Engineer: The target is a bacterial fluoroacetyl-CoA thioesterase, and the binder is a nanobody.

Target sequence: MKANVPLGASAEVSLKASPETLASYVGSGGLDVFSTPWMIALMERAAAAAAEPCLDPAFTTVGIAVDVRHLAGTPPGATVKAVAKLISADGARLTFEVRAEDPWGLIGEGRHERMIVDADRFLGRVSGRASGAPGNEEGR

Starting nanobody: EVQLVESGGGLVQPGRSLTLSCAASGFTITDYALGWYRQAPGKQRELVAAIGPSWNENADSVKGRFTISRDNAKNSIYLQMNSLRPEDTALYYCAAFHRITLRWYWGQGTQVTVSS

Folding the sequences together gives this model.
Amino acid sequence: MKANVPLGASAEVSLKASPETLASYVGSGGLDVFSTPWMIALMERAAAAAAEPCLDPAFTTVGIAVDVRHLAGTPPGATVKAVAKLISADGARLTFEVRAEDPWGLIGEGRHERMIVDADRFLGRVSGRASGAPGNEEGR
Amino acid sequence: EVQLVESGGGLVQPGRSLTLSCAASGFTITDYALGWYRQAPGKQRELVAAIGPSWNENADSVKGRFTISRDNAKNSIYLQMNSLRPEDTALYYCAAFHRITLRWYWGQGTQVTVSS
Repeated sequence: MKANVPLGASAEVSLKASPETLASYVGSGGLDVFSTPWMIALMERAAAAAAEPCLDPAFTTVGIAVDVRHLAGTPPGATVKAVAKLISADGARLTFEVRAEDPWGLIGEGRHERMIVDADRFLGRVSGRASGAPGNEEGR
Repeated sequence: EVQLVESGGGLVQPGRSLTLSCAASGFTITDYALGWYRQAPGKQRELVAAIGPSWNENADSVKGRFTISRDNAKNSIYLQMNSLRPEDTALYYCAAFHRITLRWYWGQGTQVTVSS
């Protein structure tokens, strides 16, 4: 079945700024604040959650671009919520508006792009790169 | 100079209530991420309750028992603690976090001890 993710498809996900999500833990800075990598991960989770229920089981999405700003810090233990909304689709290329908030307001926003892929075919191409034998990946 | 002064701690029996207060001076509390933290002996400091324009929240361990509030005119925040349990025993800190500069301001703490 073809990919059919309707414009406006959206999802919200959340997590607490646990010790593992802090910049000091992930190595992206020295401060005990919610990290930019985890804000991006949460935004990506929201976008995937918005798209995946609309896809045939053979398909999934993979992230291909992130263009976001991290506008405010979140102290440890507070909840971060991310929302993604599909704003355009060009074939298999999906563009989401993404935002993240904590109790005190907006902490980040921007755009995230995902590509709809056949899961088995995509994994086969990845494994072919690891083998170093590009001609073999077609020969099945 | 920026100061946070906690009060209202004490020794109470399980099941009773306390109200903690935190008076801020040297800054306006509305410009900061505000919350109550606690540290029990041998444990790391943890967020207990946060208050903000988007939503208020509590740590799971105190959900339904503690309520954070503020009075902007008095430049103060409060923690109402109901149905206290021995595991709530800790040093309670008022904290203000500047979300842009990433600076913390902490009070000296007020002790809450819940025991028979």

Where is the site?

Analyst: It spans target loops carrying L31, V33, L71 to P76, P103 and W104, and neighboring strands that include K16, T79 and D102. Numbering is sequential along each chain, not by an antibody scheme. All structures and binding outcomes here are computational estimates, with no measurement behind them.

Engineer: In the binder's CDR3, L102 rests against target L31. What does L102Y do?

Analyst: The variant ranks about level with the start, which remains the baseline, meaning the best design so far. Tyrosine also reaches target V33 and G73, but contacts elsewhere are both gained and lost, with no evident net benefit.

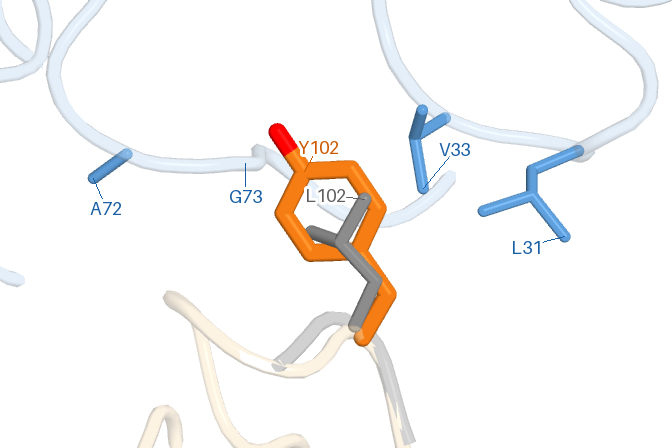
L102Y is shown near target L31, V33 and G73, with the old side chain gray, the new one orange and target residues blue. These views use one predicted model apiece and draw its polar contacts as dashes; the discussion ignores those that don't recur across predictions.

Engineer: CDR2's E57 lies against target A78, T79 and P103, hydrogen bonding to the side chain and backbone of T79. How does E57V fare?

Analyst: It ranks far lower, and no reliable pose emerges. Valine's side chain cannot accept hydrogen bonds, so it probably loses an anchor on the target strand.

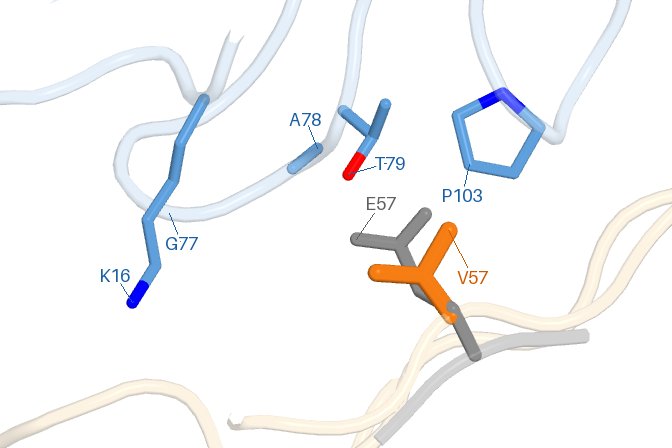
E57V is shown with target K16, A78, T79 and P103.

Engineer: Suppose L34M and A59L accompany L102Y. CDR1's L34 grazes target W104, CDR2's A59 has no consistent partner, and L102 meets target L31.

Analyst: The combination is predicted to improve binding and becomes the baseline. M34 still only grazes target W104, L59 brushes target K16, and Y102 covers target L31, V33 and G73. L102Y alone is neutral, so the gain seems to need at least one other replacement, but these light contacts don't reveal which.

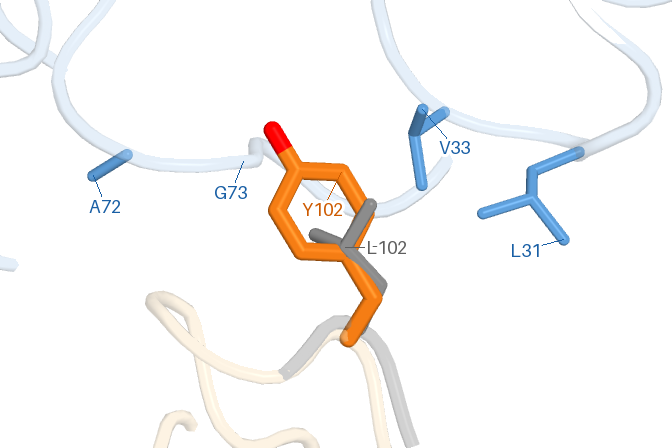
L102Y appears beside target L31, V33, A72 and G73.

Engineer: From there, what about L59Q, I100L and Y102F? L59 brushes target K16, CDR3's I100 contacts target A72, and Y102 has the patch you just described.

Analyst: That variant ranks worse. Q59 and L100 keep the same partners, but F102 loses target V33. Target K16 also loses a backbone hydrogen bond from binder N58 and a salt bridge with binder D60. These losses may explain the drop, though no single replacement can be blamed.

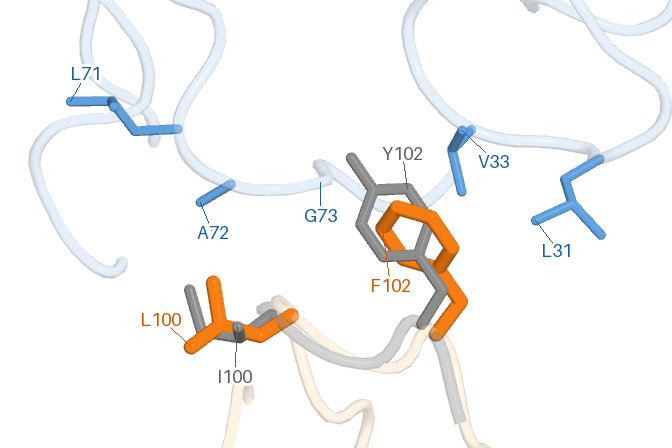
Y102F and I100L are shown with target L31, V33, A72 and G73.

Engineer: Take G52T, E57D and R99K together. CDR2's G52 skims target P103 and W104, and E57 holds target T79. CDR3's R99 forms a salt bridge with target D102, lies against A72, G73 and W104, and hydrogen bonds to the target backbone.

Analyst: This is expected to be a much weaker binder, and its placement is uncertain. Both charges are preserved, but aspartate may fall short of target T79, or threonine may crowd the space glycine leaves. The variant doesn't separate these possibilities.

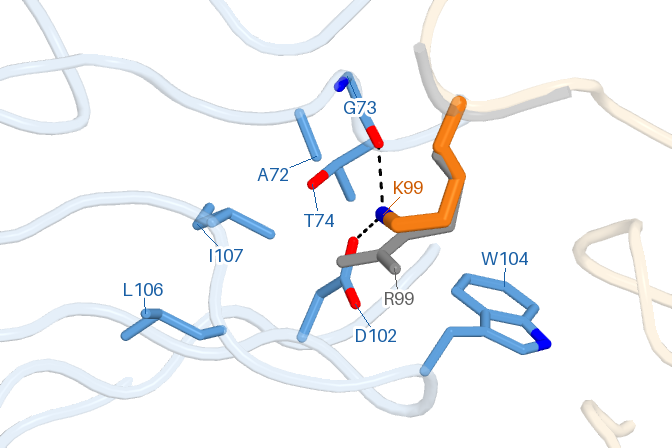
R99K is shown among target A72, G73, D102 and W104.

Engineer: N58 in CDR2 hydrogen bonds through its backbone to target K16. What happens with N58Y?

Analyst: It ranks higher and is carried forward. The backbone bond persists, and the binder's framework Y37 gains a hydrogen bond to the backbone of target P76. The new ring has no evident target contact, so its benefit may be indirect.

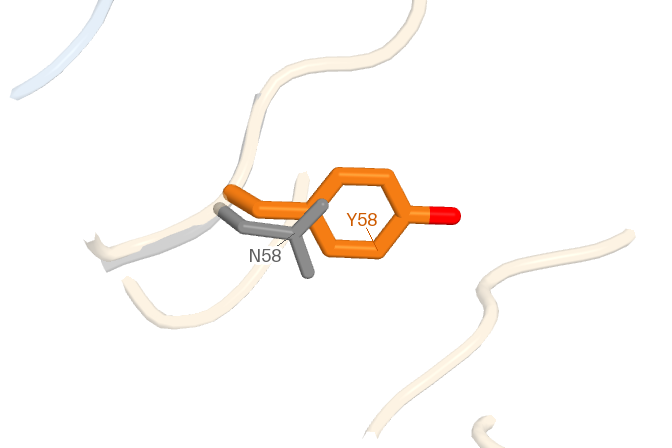
N58Y is shown with no target residue near enough to draw.

Engineer: And S54L? This CDR2 serine sits against target P103, whose backbone it hydrogen bonds through both its own backbone and its hydroxyl.

Analyst: The replacement is computed to be favorable and joins the baseline. Leucine gives up the hydroxyl bond, keeps the backbone bond, and spreads across target E101, P103 and G105. The broader packing probably outweighs the lost polar contact.

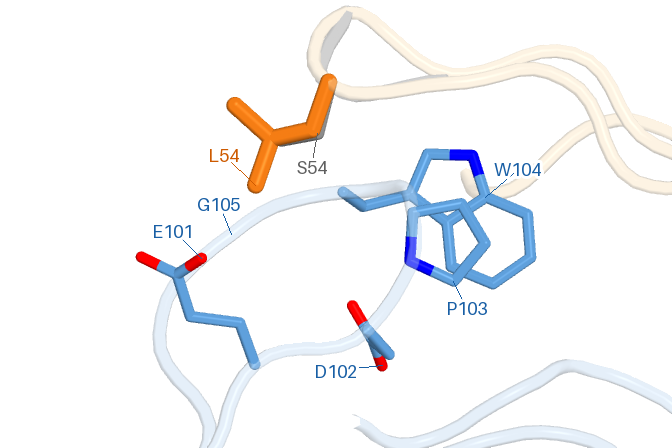
S54L appears next to target E101, P103 and G105.

Engineer: Within CDR3, consider F97N, R99W and Y102F. F97 covers target V33, G73 and P75, R99 pairs with target D102, and Y102 now touches target L31 and G73.

Analyst: Together they rank far worse, leaving no dependable pose. Asparagine removes a nonpolar ring, while tryptophan puts a bulky, rigid group in place of a flexible, charged one. Either could disturb the loop's fit, and Y102F may contribute too.

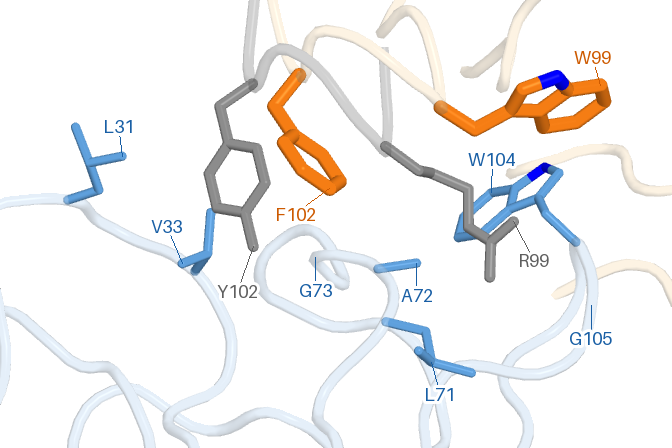
R99W and Y102F are shown with target L31, V33, G73 and W104.

Engineer: How about A33G, I100V and Y102F? CDR1's A33 nestles against target W104, I100 against target A72, and Y102 against target L31 and G73.

Analyst: The set is predicted to impair binding. G33 hardly reaches target W104 and V100 has no stable contact, while F102 keeps its partners. Trimming the side chains at 33 and 100 plausibly loosens the packing, though neither is isolated.

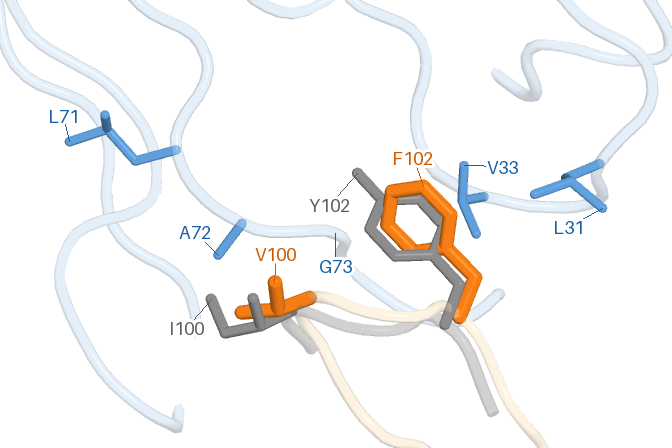
Y102F and I100V appear near target L31, A72 and G73.

Engineer: In this baseline, E57 has a salt bridge with target K16 as well as its contacts with A78 and T79. What does E57R give?

Analyst: A far lower rank. Arginine still touches target T79, but the hydrogen bonds and salt bridge disappear. Binder Y58 and D60 also lose target K16, and L54 loses target E101. A positive charge beside that lysine probably unsettles the surrounding polar network.

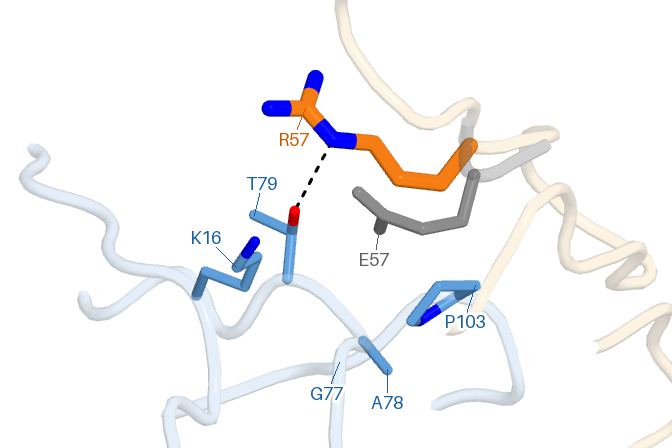
E57R is shown beside target K16, A78 and T79.

Engineer: What if F97S alone replaces the ring lying on target V33, G73 and P75?

Analyst: It is computed to be unfavorable. Serine makes no lasting target contact. Binder R99 and I100 both lose target A72, and R99 trades a hydrogen bond to the backbone of target L106 for one to G73. The ring likely fills a nonpolar patch and helps position the rest of CDR3.

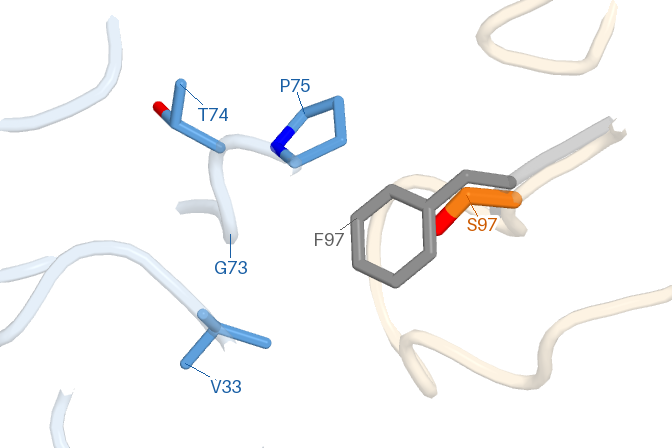
F97S is shown with target V33, G73, T74 and P75.

Engineer: And R99K by itself? The arginine contacts target A72, G73 and W104, pairs with D102, and hydrogen bonds to the target backbone at G73, G105 and L106.

Analyst: The rank is essentially unchanged, so the baseline keeps arginine. Lysine retains the salt bridge and the backbone bond to target G73, but not the bonds to G105 and L106. This suggests that the earlier drop with G52T, E57D and R99K owes more to the first two, although the baseline differs.

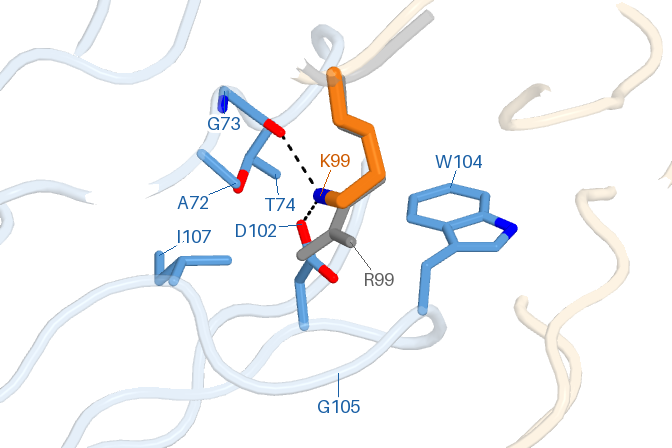
R99K appears with target A72, G73, D102 and W104.

Engineer: Now combine A33W, L54M and E57L. A33 touches target W104, L54 spans target E101, P103 and G105, and E57 engages target K16, A78 and T79.

Analyst: That is predicted to impair binding severely, and the nanobody cannot be placed with confidence. Leucine cannot make glutamate's polar contacts, which fits the other results at 57. Tryptophan may also be too large at 33, but the individual effects are unresolved.

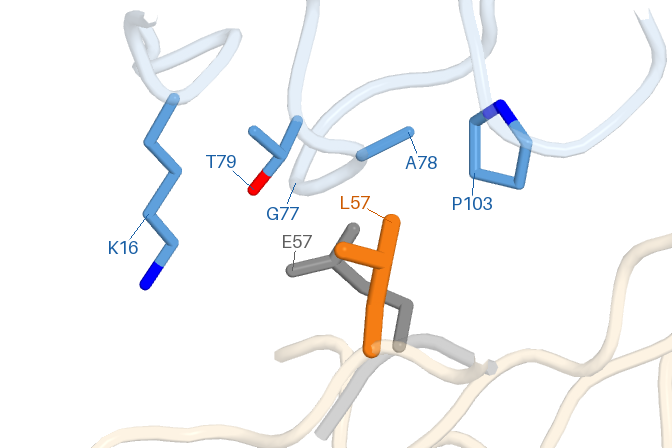
E57L is shown near target K16, A78, T79 and P103.

Engineer: L59 makes only glancing contact with target K16. How does L59Q do alone?

Analyst: It ranks about the same, and leucine stays. Glutamine brushes the same lysine, while binder L47 loses target A78. Position 59 seems tolerant, so the earlier decline with L59Q more likely involves I100L, Y102F or the combination.

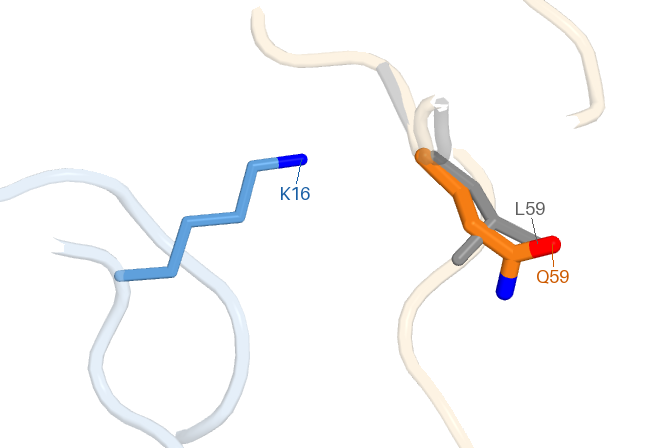
L59Q is shown beside target K16.

Engineer: What about R99V, given arginine's salt bridge to target D102 and its bonds to the target backbone?

Analyst: Predicted binding is about equal, and the baseline stands. Valine loses the salt bridge but keeps the packing on target A72 and the backbone bond to G73. Arginine, lysine and valine all share those contacts, which may matter more here than charge.

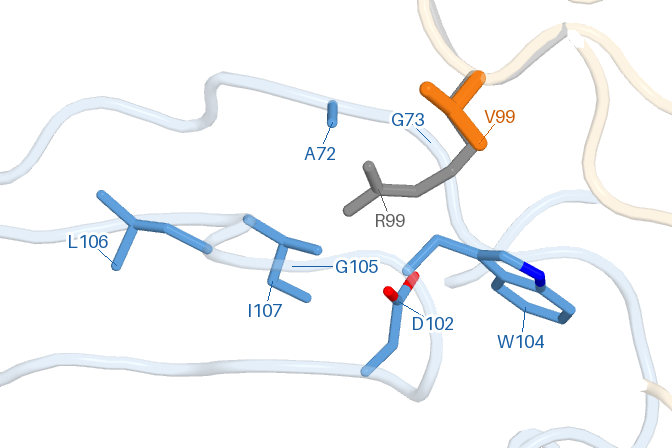
R99V appears among target A72, G73, D102 and W104.

Engineer: Which design ranks highest overall?

Analyst: The one carrying L34M, S54L, N58Y, A59L and L102Y. It ranks far above the start, and its interface is predicted with confidence.

Its sequence: EVQLVESGGGLVQPGRSLTLSCAASGFTITDYAMGWYRQAPGKQRELVAAIGPLWNEYLDSVKGRFTISRDNAKNSIYLQMNSLRPEDTALYYCAAFHRITYRWYWGQGTQVTVSS

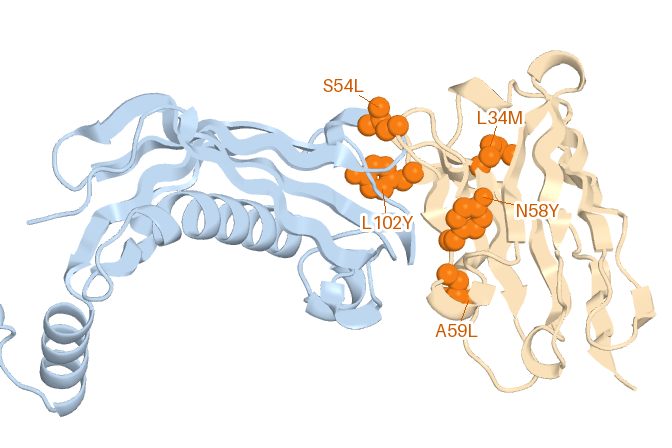
The final complex is shown with the target pale blue, the binder pale orange and side chains that differ from the start as orange spheres.

Engineer: So what does this target want from a binder?

Analyst: The predictions most clearly favor glutamate at binder position 57, facing target K16 and T79, and phenylalanine at 97, over target V33, G73 and P75. They prefer leucine to serine at 54, against the target's P103 loop, and tyrosine to asparagine at 58, for less obvious reasons. M34, L59 and Y102 are favored only as a group. Alanine at 33 against target W104 and isoleucine at 100 against target A72 look worth keeping, though that evidence comes from combined replacements.

Binder position 99 accepts lysine or valine despite arginine's many contacts, and 59 accepts glutamine. What the predictions disfavor is a nonpolar or positive side chain at 57, or a small polar one at 97.